Researcher: The target is the Peptidase M15A C-terminal domain-containing protein from Prevotellaceae.

Target sequence: MKTIFDATMRLSEHFTLGEMCYSATAEAKKIPNIPLKQHITAMQNLCERCLEPVRCQLGLPIKVNSGYRCQLLNQMVGGVPTSQHLKGEAADITIPRSHRPFGHPTDEQAARLLLKYAEQYADFDQLILEHRGNSWWVHISCRIDFRKNRKQVLKM

Starting minibinder sequence: MSPRGSLTPDSPGYPSALRRARRVARELSDDPVEPARIVRALLQDAGENLEAGEVDSADEFFDFYFPE

A model of the two together, with the target as the first chain:
């Protein structure tokens, strides 16, 4: 292996390589989820064009539930073969429960607040309000060639 | 045509990579994901690592991430 994975590497001011590659599924199943240089470049782009502007304007920390996924991990979580997570171009994000403002305590309320700010302040390709049961989050993506960003907003 | 970067039957070391991928899929067998999908994903991951120059062979990929 030529590249050493350094989880403490900063992709941007507030986001590290480790948090962008974290997966609860990968931890539970002991699946290595290690990005290549092109994926790291895409993650840096996502952080700079989307995550940092949203964090700055929101004034709250952003928790990354899922960022980069290798092919094996994507299969294990039921991701589609065309997922932008496979390219390092996407993240599933929430506002940490400990930092949610009064009036937005639930996963849904926090996700809707995050979506509002992301729609206004991120340079995104896709922005999707997603949920499973009572768990809600925002899927956000950005292409390396930002001129090809679709600016697509979906609520699912 | 195979996804870009995937190992295919014409790739150097494919029979060994396929054997290694099948072993990993078997070890993950208590997962509901179909073993054939696991094998394809591993061949893609190995191929992408080889194409990027992170490893010199598919066997090196498996030796490092899925040691026997």
């Amino acid at each position: 292996m030529k590249t050493i994975f350094d989880a403490t590497m900063r992709l941007s001011e507030h986001f590290t390589l480790g948090e962008m590659c974290y997966s609860a599924t990968a931890e539970a199943k002991k699946i290595p989820n290690i990005p290549l240089k092109q994926h790291i470049t895409a993650m840096q782009n996502l952080c700079e064009r989307c995550l940092e502007p949203v964090r700055c304007q929101l004034g709250l920390p952003i928790k990354v539930n899922s960022g980069y996924r290798c092919q094996l991990l994507n299969q294990m979580v039921g991701g589609v073969p065309t997922s932008q997570h496979l390219k390092g171009e996407a993240a599933d994000i929430t506002i940490p429960r400990s930092h949610r403002p009064f009036g937005h305590p639930t996963d849904e309320q926090a996700a809707r607040l995050l979506l509002k700010y992301a729609e206004q302040y991120a340079d995104f390709d896709q922005l999707i309000l997603e949920h499973r049961g009572n768990s809600w989050w925002v899927h956000i993506s950005c292409r390396i060639d930002f001129r090809k960003n679709r600016k697509q907003v979906l609520k699912m | 045509m195979s996804p870009r970067g995937s190992l295919t039957p014409d790739s150097p070391g494919y029979p060994s990579a396929l054997r290694r991928a099948r072993r990993v899929a078997r070890e993950l067998s208590d997962d509901p994901v179909e073993p054939a999908r696991i094998v394809r994903a591993l061949l893609q991951d190995a191929g992408e690592n080889l194409e990027a120059g992170e490893v010199d062979s598919a066997d090196e990929f498996f030796d490092f991430y899925f040691p026997e």

Modeller: All the structures and binding effects discussed here are predicted by computation, and none is measured in a laboratory.

Researcher: What does L28V do in the binder's first helix?

Modeller: It makes the binder less likely to bind, by the model. Binder L28 rests against target L72 and M76, whereas the shorter valine only grazes those two and target K29. Binder V33 also loses its contact with target M76. The looser packing may account for the result in this particular background. The starting design remains the parent sequence, on which the next variant is built.

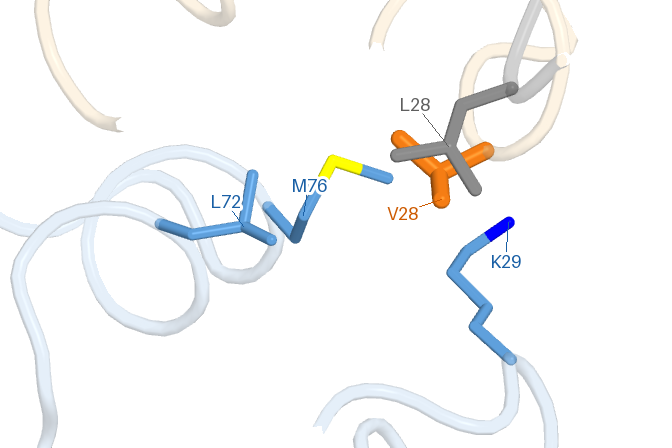
L28V beside target K29, L72 and M76, with the old side chain in gray, the new one in orange and target residues in blue. In every panel, a dashed line is a polar contact in that particular model; only those that persist from model to model count as bonds in the text.

Researcher: How does F64R fare in the binder's third helix?

Modeller: It outperforms the parent sequence in silico and is carried forward. The phenylalanine lies against target M1, while the arginine just brushes target K2 and T3. Binder E54 loses its backbone hydrogen bond with target K2, and binder E60 and Y65 lose their contacts with target M1. These changes are mostly losses, so the contacts do not explain the gain.

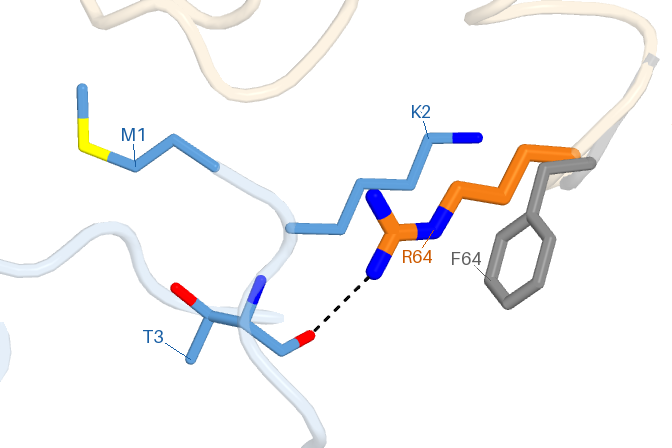
F64R shown with target M1, K2 and T3.

Researcher: With F64R in place, what happens with L28A?

Modeller: The variant is about as likely to bind as the parent sequence, by the model. Here binder L28 packs only against target L72, and alanine makes no lasting contact with the target. That suggests the leucine's contact is dispensable in this background. With no advantage to the mutation, leucine stays.

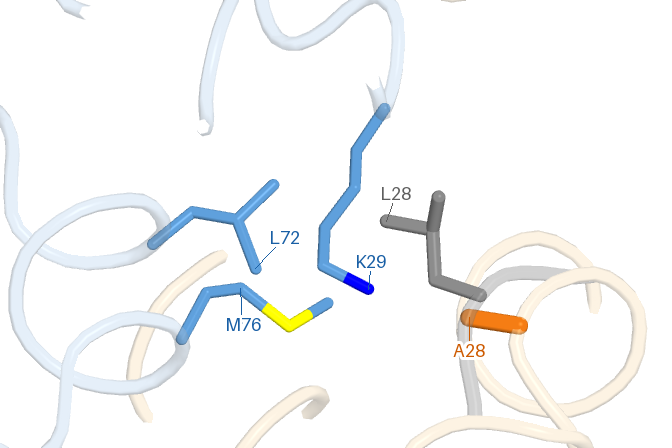
L28A shown with target K29, L72 and M76.

Researcher: What about E48V, in the binder's second helix?

Modeller: It underperforms in silico by a wide margin and is dropped. In the parent sequence, binder E48 forms a hydrogen bond with target Q71, which a valine side chain cannot do. The variant has no reliably predicted position on the target, so its new contacts cannot be described.

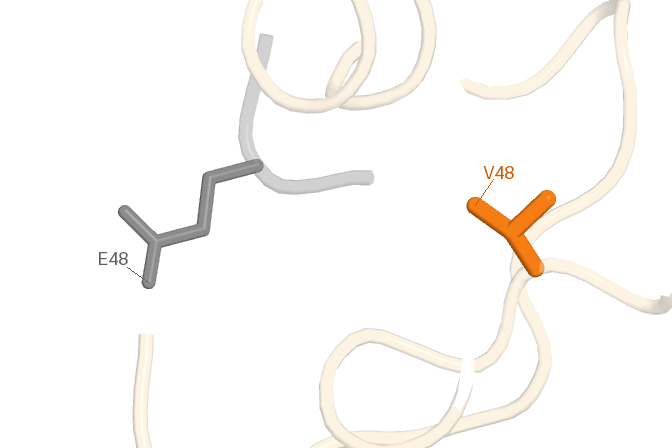
E48V, with the old binder laid onto the new pose and no target residue near enough to draw.

Researcher: And E48L, with a longer side chain than valine?

Modeller: This variant is also far less likely to bind, by the model, and again its placement on the target is uncertain. Leucine suits a helix better than valine does, yet it is equally unable to hydrogen bond with target Q71. Losing that polar interaction is a plausible cause of both results. Binder E48 is retained.

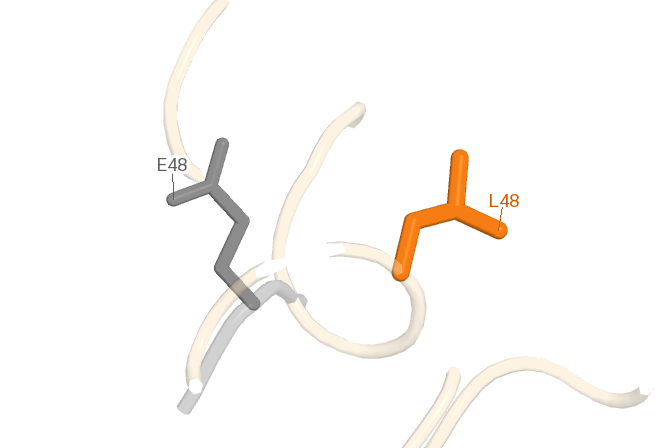
E48L, with the old binder superimposed on the new pose and no target residue within drawing range.

Researcher: How does D30T do, in the loop after the binder's first helix?

Modeller: It underperforms the parent sequence in silico and is set aside. Neither the aspartate nor the threonine keeps a consistent contact with the target, so the interface offers no direct explanation.

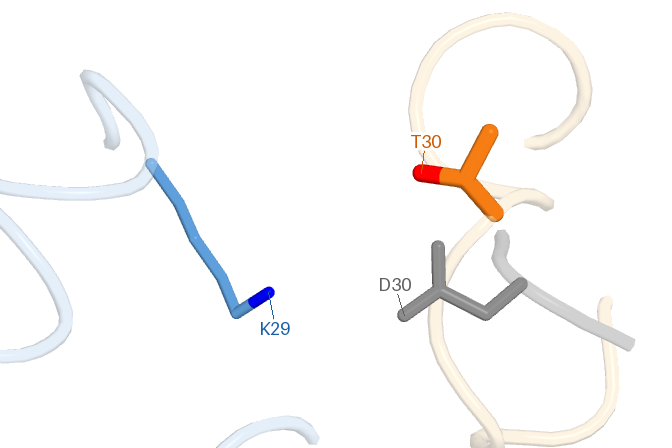
D30T shown with target K29.

Researcher: What does D30G give at the same position?

Modeller: By the model, it too is less likely to bind, so binder D30 stays. Glycine, like the aspartate, has no stable target contact. Aspartate might help shape this loop, or its negative charge might complement nearby target K29. Either idea fits both replacements, but both are inferences.

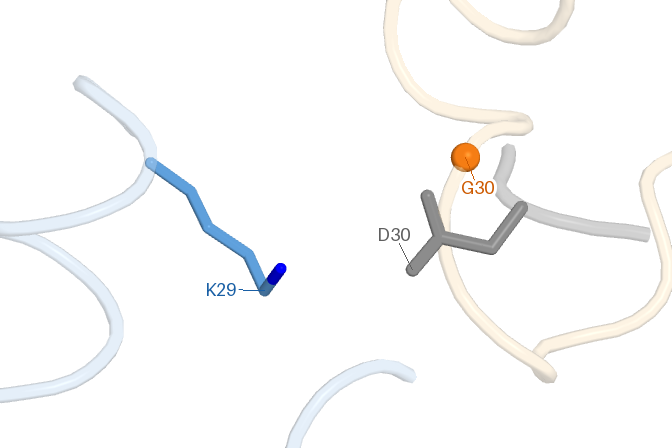
D30G shown with target K29.

Researcher: What is the effect of I38M in the binder's second helix?

Modeller: It performs on a par with the parent sequence in silico. Binder I38 touches target M76, and the longer, more flexible methionine reaches target L72 as well. Binder L28 gains a contact with target I31, and binder D45 gains one with target C70. The added packing brings no clear predicted benefit, and isoleucine is kept.

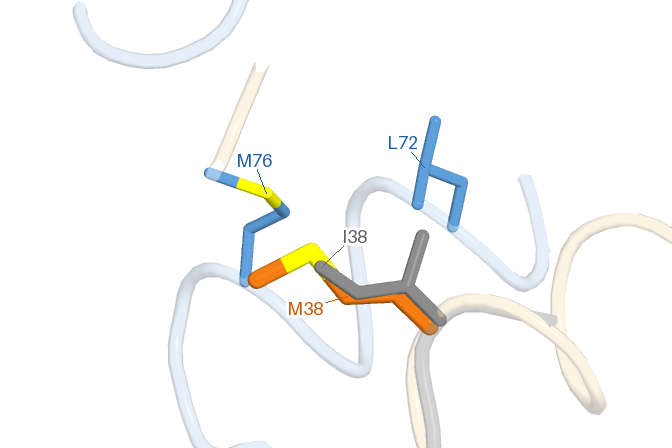
I38M shown with target L72 and M76.

Researcher: Further along that helix, what about D45I?

Modeller: The variant is much less likely to bind, by the model, and is not kept. Binder D45 sits against target Q71 and hydrogen bonds to the backbone of target Q71 and L72. These residues begin a helix, where exposed backbone NH groups typically welcome an acceptor such as aspartate. Isoleucine touches target C70 and Q71 but cannot make those bonds. Binder E48 also loses its bond to target Q71, and binder L28 and F66 come away from target L72.

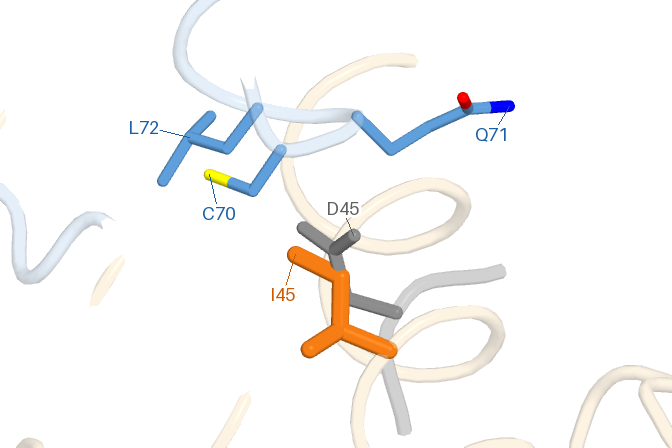
D45I shown with target C70, Q71 and L72.

Researcher: How does D45L compare with the parent sequence?

Modeller: It underperforms heavily in silico. Leucine contacts only target C70, giving up the aspartate's hydrogen bonds and its packing against target Q71. The two hydrophobic replacements together suggest that this spot on the target needs a hydrogen-bonding partner. The parent sequence keeps D45.

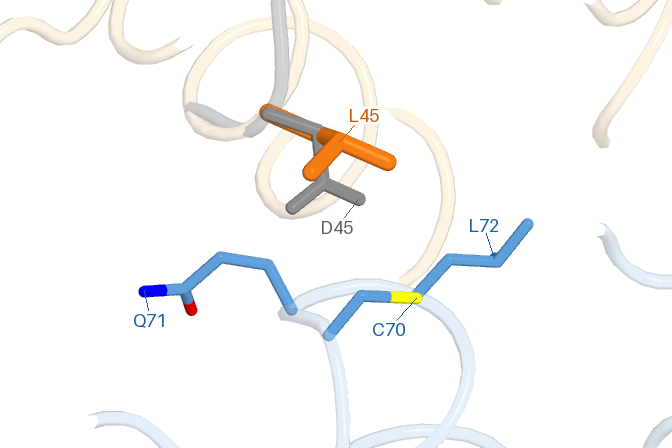
D45L shown with target C70, Q71 and L72.

Researcher: Back in the binder's first helix, what does L28I do?

Modeller: It leaves the likelihood of binding about unchanged, by the model, and is not adopted. Isoleucine packs against target L72 as leucine does, and binder D30 gains a salt bridge with target K29. Since both alanine and isoleucine are tolerated, neither small size nor branching near the backbone readily explains the valine result, which comes from a different parent sequence.

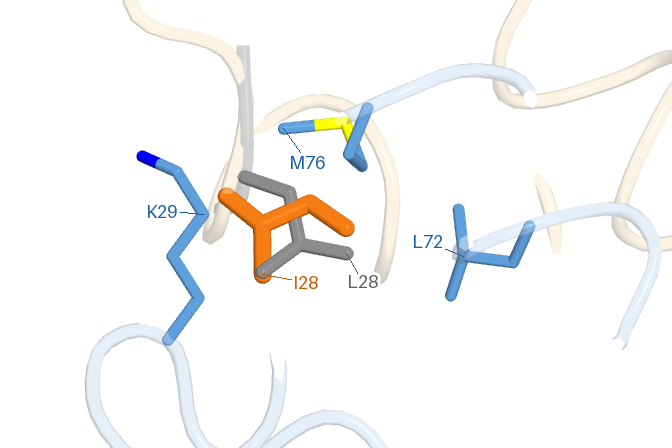
L28I shown with target K29, L72 and M76.

Researcher: What happens with R37A in the binder's second helix?

Modeller: This variant is more likely to bind, by the model, so the parent sequence now carries F64R+R37A. Arginine and alanine both lie against target Q75, and the contacts alone do not account for the difference. One possibility is that a small, helix-favoring residue provides the same contact without having to confine a long, charged side chain.

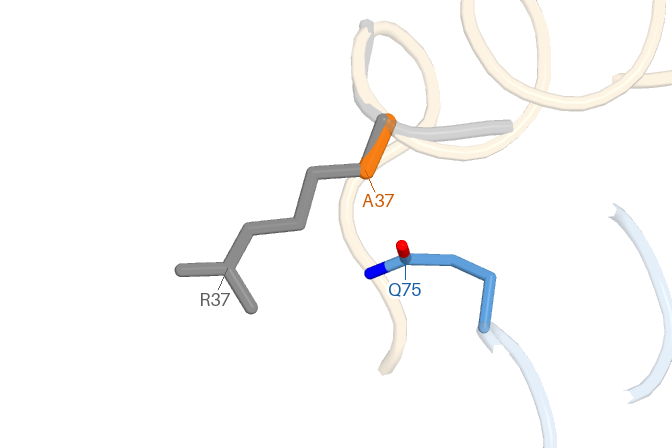
R37A shown with target Q75.

Researcher: And Y65F, in the binder's third helix?

Modeller: It roughly matches the parent sequence in silico. Both rings rest on target P32 and I34, a nonpolar patch in a loop. The ring appears to supply the contact, with little contribution from the tyrosine's hydroxyl. Binder Y65 remains.

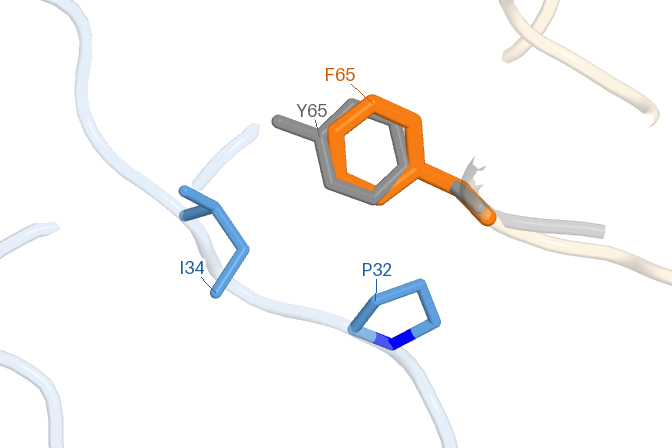
Y65F shown with target P32 and I34.

Researcher: What does D31F do in the loop between the binder's first two helices?

Modeller: By the model, binding is about as likely as before. Binder D31 forms a salt bridge with target K29 and touches target M76, whereas phenylalanine simply packs against that lysine. Either the salt bridge contributes little or the new packing makes up for it. The mutation is not carried forward.

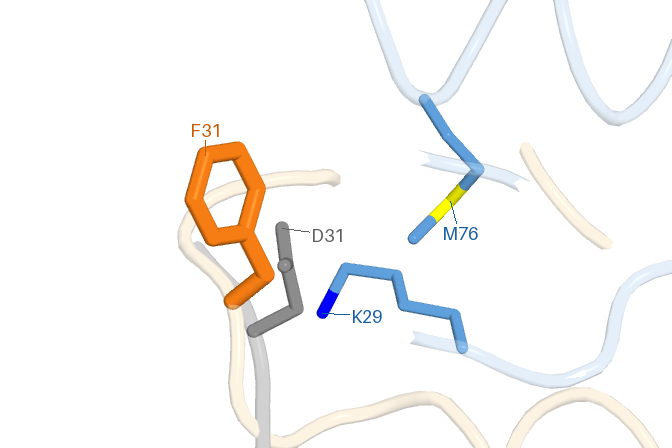
D31F shown with target K29 and M76.

Researcher: How does P35Q fare, early in the binder's second helix?

Modeller: It outperforms in silico, making F64R+R37A+P35Q the parent sequence. Neither proline nor glutamine holds a contact with the target here, but binder I38 gains packing against target L72 while binder V33 loses it against target M76. The effect is probably indirect. Proline restricts the backbone and lacks the NH used in helical hydrogen bonds, so replacing it may let this helix settle differently against the target.

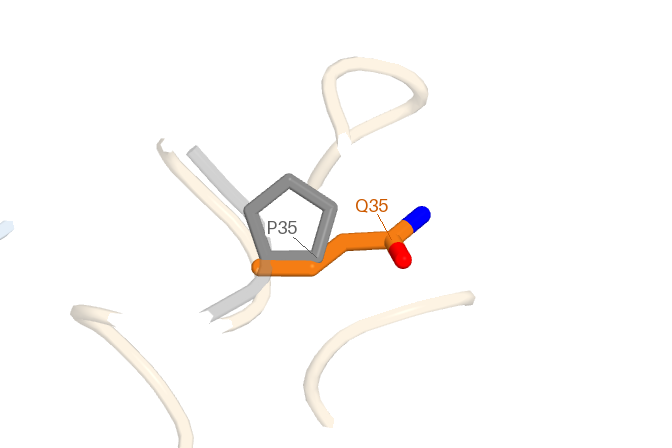
P35Q, with no target residue near enough to draw.

Researcher: On that parent sequence, what about D45Q?

Modeller: The two perform about equally in silico, and aspartate stays. Glutamine keeps the hydrogen bond to the backbone of target L72, though not the one to target Q71, and packs against target C70 and Q71. Binder L28 also gains contact with target M76. Set beside isoleucine and leucine, this suggests that binder position 45 depends more on hydrogen bonding than on negative charge.

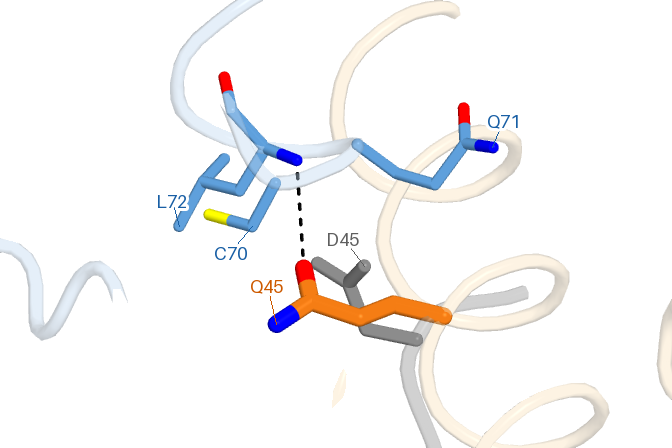
D45Q shown with target C70, Q71 and L72.

Researcher: What comes of A37N in the binder's second helix?

Modeller: It is neither clearly more nor clearly less likely to bind, by the model, so alanine is retained. Asparagine touches target Q75 just as alanine does. Elsewhere, binder R64 no longer sits close to the like charge of target K2, without evident benefit. Asparagine favors helices less than alanine, so the earlier gain at this position may owe more to removing arginine's length or charge.

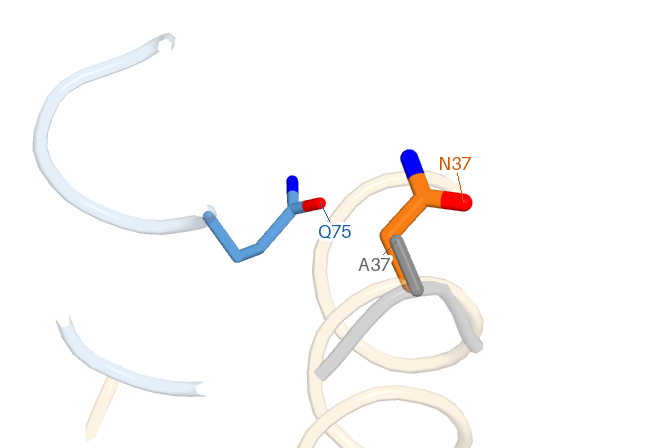
A37N shown with target Q75.

Researcher: How does Y65F behave now that the binder carries P35Q?

Modeller: Once again it is level with the parent sequence in silico. Phenylalanine preserves the tyrosine's packing against target P32 and I34. Binder R64 gains a hydrogen bond to the backbone of target T3 and loses its close approach to target K2, but these seemingly favorable changes bring no net gain. Tyrosine stays, although either ring appears to serve in both backgrounds.

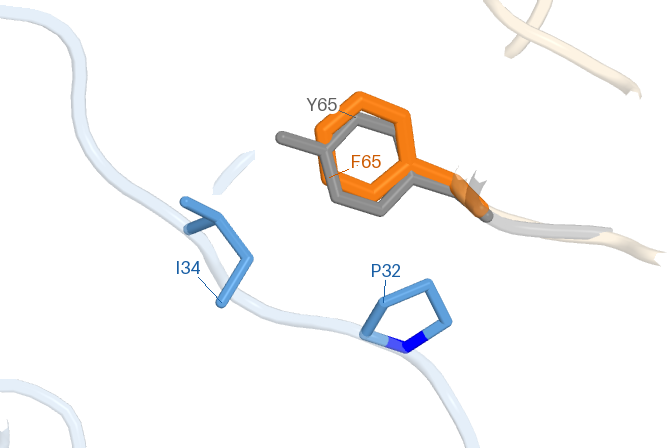
Y65F beside target P32 and I34.

Researcher: What does Q44S do in the binder's second helix?

Modeller: It makes little difference to the likelihood of binding, by the model, and is not taken up. Serine touches target Q71 as the glutamine does, which suggests that this contact does not require a long side chain.

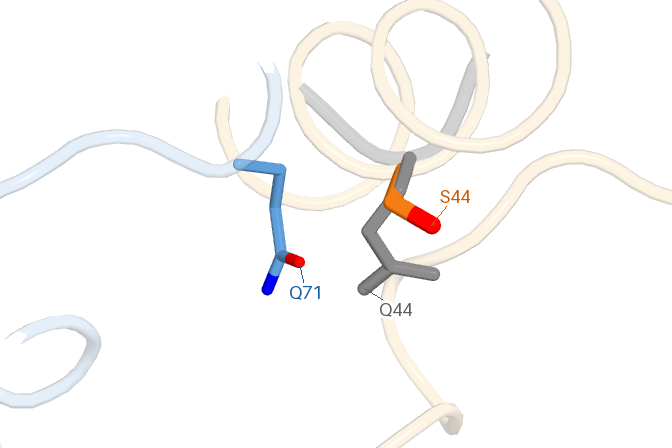
Q44S shown with target Q71.

Researcher: Which variant ranks highest overall?

Modeller: F64R+R37A+P35Q, which far outperforms the starting design in silico and has a confidently predicted interface.

Its sequence is: MSPRGSLTPDSPGYPSALRRARRVARELSDDPVEQAAIVRALLQDAGENLEAGEVDSADEFFDRYFPE

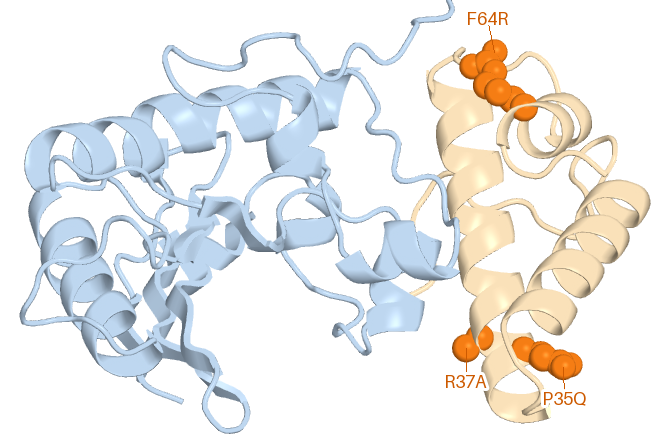
The whole complex, with the target in pale blue, the binder in pale orange and the side chains changed by F64R+R37A+P35Q as orange spheres.

Researcher: What does this target want from a binder?

Modeller: The predictions most clearly favor polar partners for the start of the target helix at Q71 and L72. Binder position 45 does best with a side chain that can accept a hydrogen bond from the target backbone, either aspartate or glutamine. Binder position 48 is well served by glutamate, which bonds to target Q71. The hydrophobic replacements tried at these two positions cause the largest predicted losses and are the main thing to avoid.

Nonpolar packing surrounds that polar center. Binder L28, I38, L42 and F66 gather around target L72, and binder I38 also reaches target M76. Tyrosine or phenylalanine at binder position 65 covers target P32 and I34. There is some latitude here, and extra contacts do not necessarily raise predicted binding. Near the target's N-terminus, binder E54 hydrogen bonds to target T3, and binder D56 and E60 form salt bridges with target K2, though no variant tests those acidic residues directly.

Elsewhere in the binder, the predictions favor alanine or asparagine over arginine at position 37, glutamine over proline at 35, arginine over phenylalanine at 64, and aspartate over threonine or glycine at 30. Direct contacts explain these preferences poorly, so positions that hardly meet the target also deserve attention.